# A nanobody against RlmCD, one step at a time

The starting design is a 115-residue nanobody (VHH) modelled against the 23S rRNA (uracil-C(5))-methyltransferase RlmCD from the Terrabacteria group, possibly just one domain of it.

Target sequence: MARQGLRPDVVVLDPPRRGCAREALDAVIAMKAPRLVYVSCEPGTLARDLRYLAIRGYQVREVQPVDMFPWTHHVESIVLMTNSGLKGK

Starting design: EVQLVESGGGLVQAGESLRLSCAASGSTDFLLLQGWYRQPPGKQREGVAAILIVGRAHYAESVKGRFAISKANAKNTVYLQMNSLRPEDTAVYYCKVRQIGSSYWGQGTQVTVSS

In silico complex, binder last:
Amino acid sequence: MARQGLRPDVVVLDPPRRGCAREALDAVIAMKAPRLVYVSCEPGTLARDLRYLAIRGYQVREVQPVDMFPWTHHVESIVLMTNSGLKGK
Amino acid sequence: EVQLVESGGGLVQAGESLRLSCAASGSTDFLLLQGWYRQPPGKQREGVAAILIVGRAHYAESVKGRFAISKANAKNTVYLQMNSLRPEDTAVYYCKVRQIGSSYWGQGTQVTVSS
């Protein structure tokens, strides 16, 4: 789980297959970053964690699978989420 | 806006090596994915290698063990080390970067591998 000491405009999450701990998601939400980037190798925990973040106002804007190699399975996805309430509306 | 300049292509013999570079300039914040594609003569463009913002690399099966992608964040440059080149690696190689909401391509650099 990637946690930095700054409060940037974007937070990057790169959890293991089991996804983020609840406490880590709560800490990320408390940072109030308007954008999150979630790098995932496991669809089940991605879906769980995105649902939790969605309840807290983060909306999925873009999903970029790493699919440049058409004869292989997707190994990872990069998900962009935004929280428009944190931009003052 | 991001501009990409590839370099390092050329003509080599089978079994030799080349190192491609892709220098990014402009608004280079937050590059989510940097990668290399190639277009062999008469074929569609295909993915070769990619490196994610978190540093993990992925490769096409046909180049695993022979090619290595790396990046130098301080220089906004991504590299493709191509070893044990084969005639079928002959292609125009393109650098691609992806930011939030946008993608950019380089102009391409020719790699020709003669037997």

Numbering is sequential along each chain and follows no antibody scheme. The nanobody lies across several target strands and neighbouring loops. In CDR1, F30, L32 and L33 cover the target's V10, V37, I78 and V66. CDR2 and nearby framework residues meet the target's D14, V39, V66, M68, F69, W71 and E76, while CDR3 reaches its E62, Q64 and L80.

All structures here are computed, and calculation alone decides whether a change strengthens binding, weakens it or leaves it alone. Each step makes replacements in the parent, the best design so far. Replaced residues always belong to the binder.

## Step 1: R56K and Y59W

In CDR2, R56 forms salt bridges with the target's D14 and E76, while Y59 only grazes its F69. The pair of replacements is predicted to be very harmful, and the parent stays.

The variant cannot be placed reliably on the target. Lysine keeps the charge but lacks arginine's broad guanidinium group, which may be needed to span both acids. The bulky tryptophan could also be responsible.

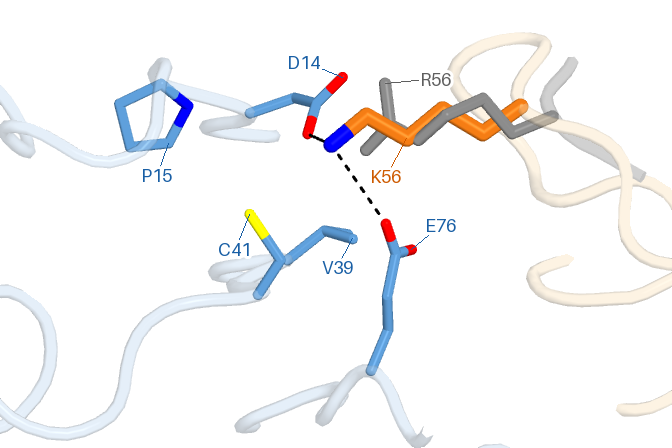
R56K near the target's D14 and E76, with the old side chain gray, the new one orange and target residues blue. These views use one predicted model apiece and draw its polar contacts as dashes; the text follows the consensus of the predictions, so the two can differ.

## Step 2: F30L and L33I

F30 rests on the target's V10 and V37, and L33 on its V66. This variant comes out ahead in the prediction and becomes the parent.

L30 keeps the old contacts and adds the target's R35, while I33 adds I78. The binder's D29 gains a salt bridge with R35, though it also nears the like-charged target D9. These aliphatic shapes may let CDR1 settle more closely on the strands.

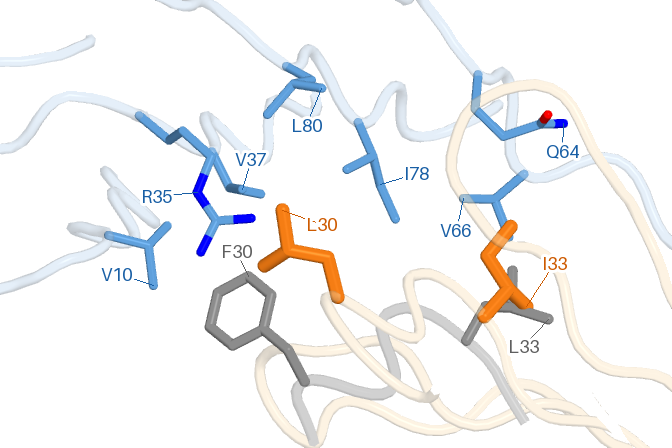
F30L and L33I beside the target's V10, R35, V37, V66 and I78.

## Step 3: I33L, H58F and I100W

I33 packs against the target's V66 and I78, H58 hydrogen-bonds to its E76, and I100 lies on its L80. Together the replacements are predicted to be harmful, so none is kept.

L33 merely brushes I78. F58 contacts F69 and E76 but cannot make the hydrogen bond, and W100 spreads over R35 and L80. The losses at 33 and 58 may outweigh the added aromatic surface.

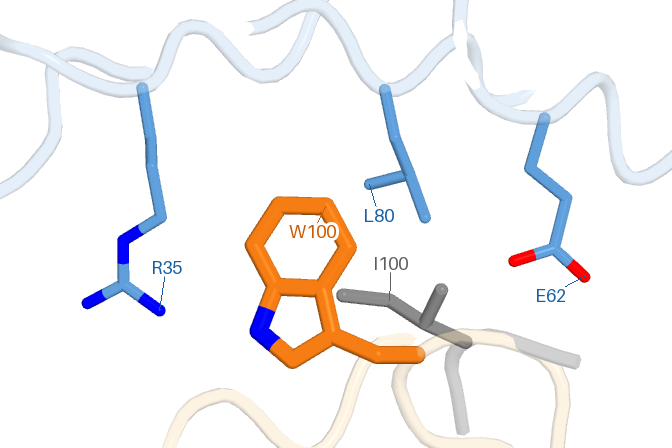
I100W with the target's R35, E62 and L80.

## Step 4: A50M and R56M

A50 touches the target's M68, and R56 pairs with its D14 and E76. The variant falls far behind in the prediction and is dropped.

M50 extends to V66 and F69 as well as M68. M56 still lies against E76, but an uncharged side chain forms no salt bridges. Leaving the acids without their partner is the likeliest cost.

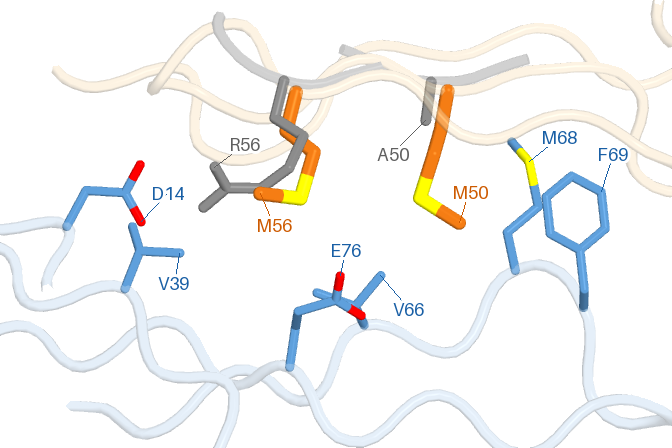
A50M and R56M among the target's D14, V66, M68, F69 and E76.

## Step 5: I53N and G101F

I53 in CDR2 lightly touches the target's V37 and V39, and the backbone of G101 in CDR3 hydrogen-bonds to its E62. These replacements are predicted to be very harmful, leaving the parent unchanged.

No trustworthy binding pose emerges, so contacts cannot show why. A polar asparagine may sit poorly beside the valines, but this step cannot separate the two changes.

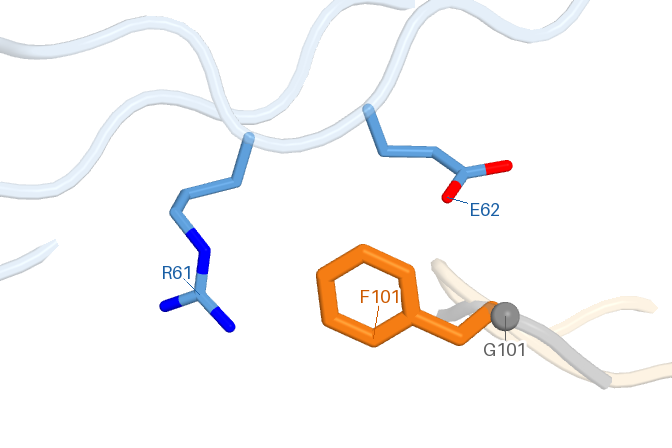
G101F near the target's R61 and E62, with the variant laid onto the parent's pose.

## Step 6: L52I and R98K

L52 sits on the target's V66. R98 makes a salt bridge with its E62 and both touches and hydrogen-bonds to Q64. The pair is predicted to be helpful and is carried forward.

I52 reaches I78 as well as V66, K98 preserves arginine's interactions, and the binder's H58 now packs against E76. Isoleucine branches closer to the backbone and may fill this hydrophobic spot better, although neither replacement is tested alone.

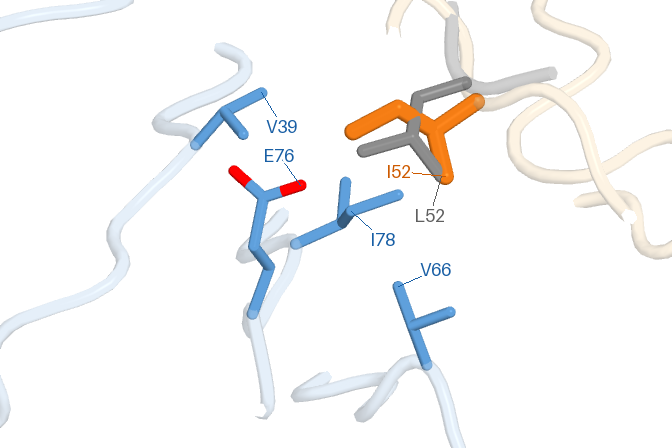
L52I beside the target's V39, V66, E76 and I78.

## Step 7: I52L, I53T and G101V

I52 covers the target's V66 and I78, I53 skims its V37, V39 and I78, and G101 bonds to E62 through the backbone. The prediction puts this variant far behind, and it is discarded.

L52 holds both contacts, but T53 only grazes V37, V101 loses the hydrogen bond, and the binder's L30 leaves V10. The lost bond and thinner hydrophobic cover probably both contribute.

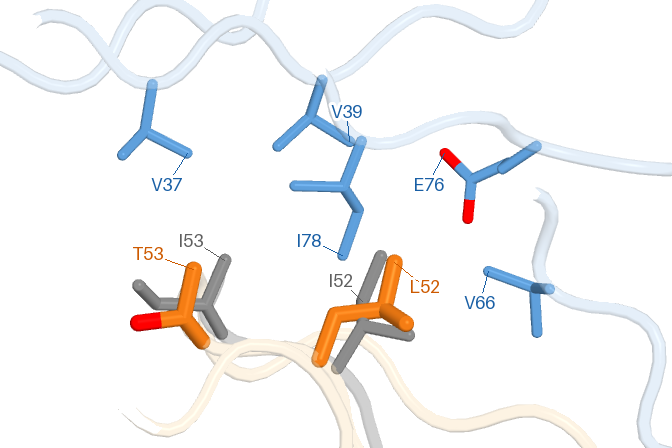
I52L and I53T with the target's V37, V39, V66 and I78.

## Step 8: A57T, I100P and S102R

A57 in CDR2 and S102 in CDR3 make no lasting contact with the target, while I100 leans on its L80. The combination comes out ahead in the prediction, giving a new parent.

P100 still touches L80, and T57 and R102 form no stable contacts, so the interface does not explain the gain. Proline might stiffen CDR3 in a useful shape.

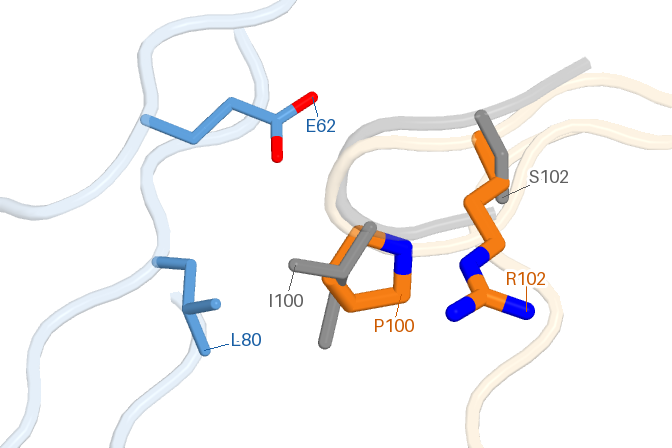
I100P and S102R near the target's E62 and L80.

## Step 9: I53F and G101Q

I53 sits at the fringe of the target's V12, V37 and V39, and G101 has its backbone bond to E62. The variant is predicted to be harmful to binding and is set aside.

F53 packs on V12, and Q101 retains the bond. No clear loss accounts for the result, though the ring may fit CDR2 less well than isoleucine.

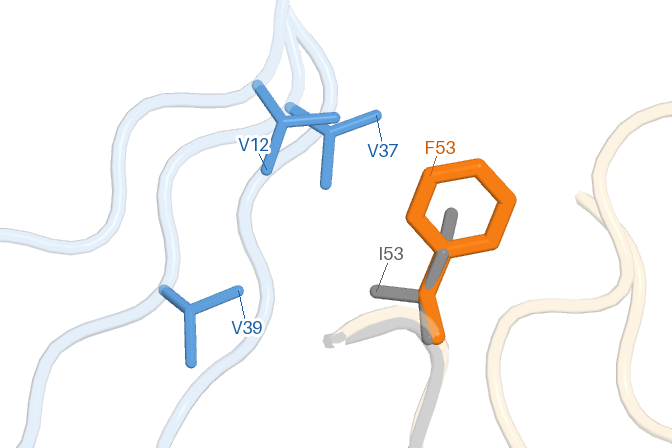
I53F with the target's V12, V37 and V39.

## Step 10: L32S and I53T

L32 lies against the target's I78, with I53 again skirting the valines. This pair comes out far behind in the prediction, so the parent stands.

S32 still touches I78 and hydrogen-bonds to Q64, as does the backbone of the binder's Q99. However, L30 loses V10, I33 loses Q64 and I52 loses V66, while T53 stays marginal. The new polar bonds apparently cannot repay looser packing across CDR1 and CDR2.

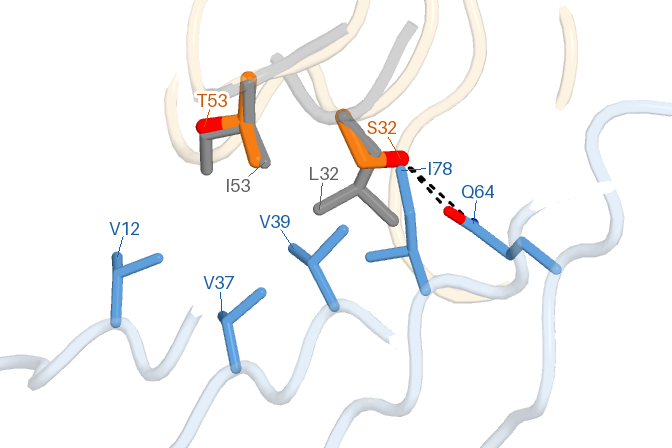
L32S and I53T near the target's V12, V37, V39, Q64 and I78.

## Step 11: R56H, K98Y and P100Y

R56 bridges the target's D14 and E76, K98 pairs with its E62 and touches Q64, and P100 rests on L80. The trio is predicted to be harmful and is not adopted.

H56 hydrogen-bonds to D14 and E76, Y98 to E62 and Q64, and Y100 to R35. The binder's L32 and I52 gain packing, while H58 loses F69. Trading salt bridges for hydrogen bonds probably serves these acids less well.

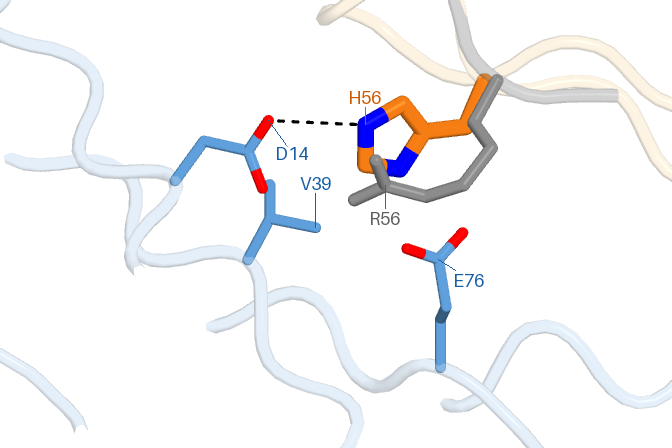
R56H with the target's D14, V39 and E76.

## Step 12: L30F and I52F

L30 contacts the target's V10 and R35, and I52 its V66 and I78. In the prediction this variant lands far behind the parent, which is retained.

Its placement on the target is too uncertain to interpret. Because the starting design docks with F30, crowding by the ring at 52 is the stronger suspect.

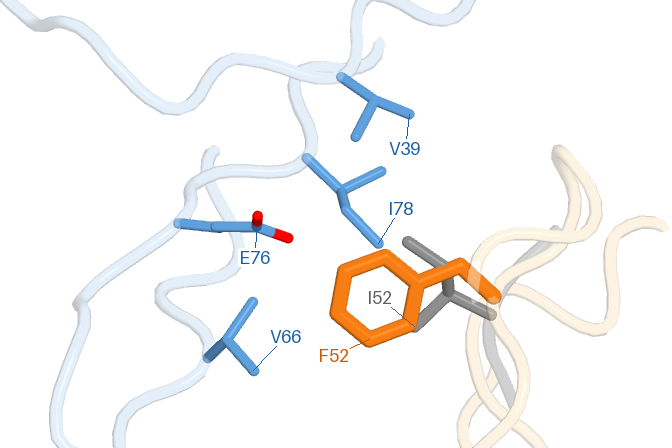
I52F beside the target's V39, V66, E76 and I78.

## Step 13: A50E and G101F

A50 lies against the target's M68, and G101 offers only its backbone bond to E62. Together the replacements are predicted to be helpful, and the variant takes over as parent.

F101 keeps that bond and packs on R61, E62 and L80, plausibly covering surface that glycine leaves bare. E50 still touches M68, while the binder's H58 lets go of V66 and E76. G101F also appears in step 5, so the loss there may reflect I53N or the different parent.

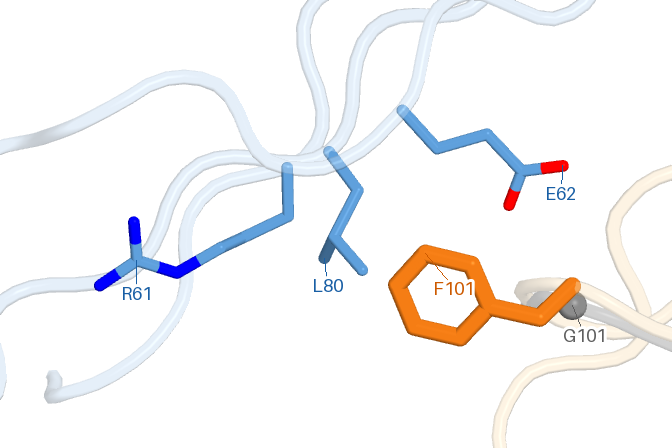
G101F against the target's R61, E62 and L80.

## Step 14: R56S and P100H

R56 holds the target's D14 and E76, and P100 touches its L80. The prediction marks this pair as very harmful, and neither is kept.

S56 makes no persistent contact. H100 takes up a backbone bond to E62, while F101 loses that bond along with R61 and L80. K98 gains a salt bridge with the target's D67, but this seems insufficient when both CDR2 and CDR3 are disturbed.

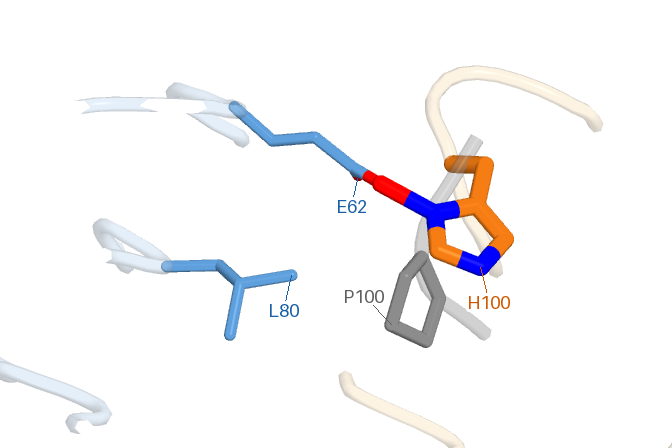
P100H near the target's E62 and L80.

## Step 15: L30G and F101Y

L30 covers the target's V10, R35 and V37. F101 covers its R61, E62 and L80 and bonds to E62. The variant comes out behind in the prediction and goes no further.

G30 has no side chain to pack, and the binder's D29 loses its salt bridge with R35. Y101 keeps R61 and E62 but not L80. Reduced hydrophobic cover at both sites is a likely cause.

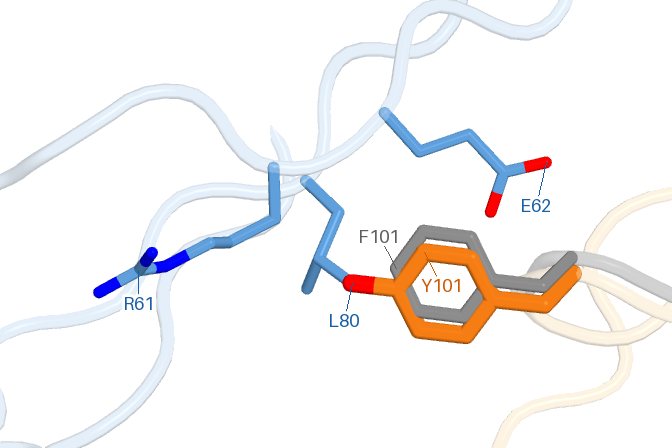
F101Y with the target's R61, E62 and L80.

## Step 16: I33H and P100E

I33 packs against the target's Q64, V66 and I78, and P100 against its L80. These replacements are predicted to be harmful, so the parent remains.

H33 only brushes Q64, V66 and M68. E100 keeps L80 and adds a salt bridge with R61, and the binder's L32 and Q99 gain contacts, but L30 loses R35 and F101 loses L80. A polar ring seems a poor substitute for isoleucine on this nonpolar patch.

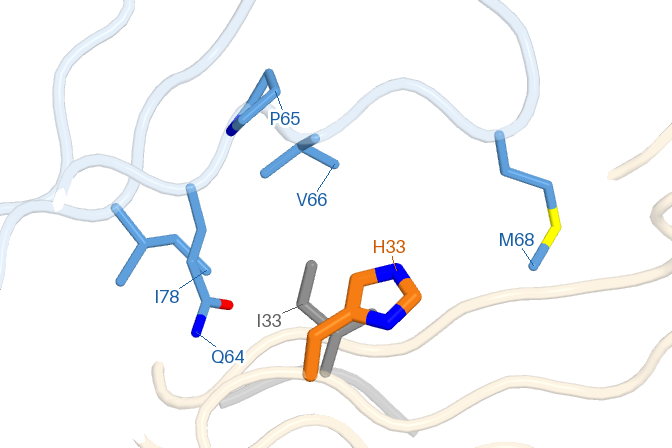
I33H beside the target's Q64, V66, M68 and I78.

## Step 17: G35N and V54L

G35 in CDR1 hardly reaches the target's M68, while V54 in CDR2 sits on its D14 and V39. The prediction places the variant behind, and the parent is kept.

N35 packs on M68, and L54 exchanges V39 for V12 while keeping D14. The binder's L32 and I53 gain V37 and V12, respectively. With contacts mostly added, the loss has no clear explanation, though leaving V39 may matter.

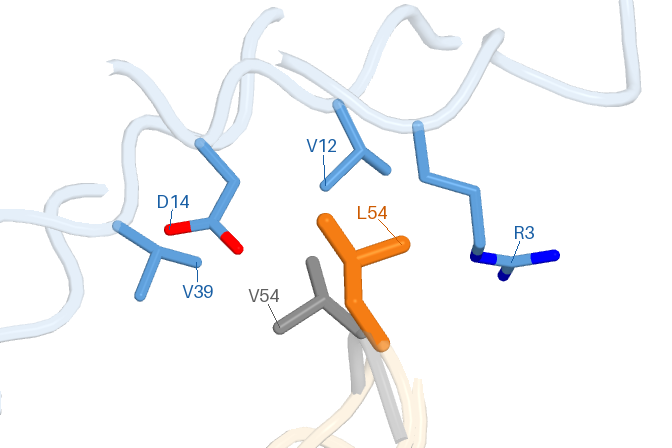
V54L among the target's V12, D14 and V39.

## The final design

The best design comes from step 13 and carries F30L, L33I, A50E, L52I, A57T, R98K, I100P, G101F and S102R. It comes out far ahead of the start in the prediction, with a confidently modelled interface.

Final sequence: EVQLVESGGGLVQAGESLRLSCAASGSTDLLLIQGWYRQPPGKQREGVAEIIIVGRTHYAESVKGRFAISKANAKNTVYLQMNSLRPEDTAVYYCKVKQPFRSYWGQGTQVTVSS

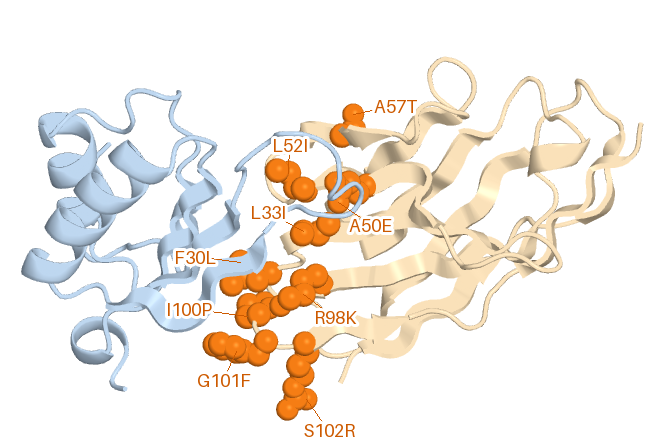
The final complex, with the target pale blue, the binder pale orange and side chains that differ from the start as orange spheres.

## What this target wants from a binder

These preferences are inferences, because every step changes several residues. Over the target's V10, V37, V39, V66 and I78, the predictions favor branched aliphatic side chains: L30, L32, I33, V54 and I52. They also favor keeping I53 despite its light contact, since every variant replacing it falls behind.

The target's acids appear to want positive partners. Arginine is favored at binder position 56, facing D14 and E76, where variants with lysine, methionine, histidine or serine all lose. At 98, lysine or arginine can pair with E62. The binder's D29 supplies the opposite charge for the target's R35.

In CDR3, the predictions favor P100 on the target's L80, with F101 covering R61, E62 and L80 while keeping its backbone bond. The binder's Y37, E50, H58 and A60 complete the interface over M68 and F69.

The predictions argue against polar or very small residues on the hydrophobic patch, an aromatic ring at 52, and giving up salt bridges or established packing for new hydrogen bonds.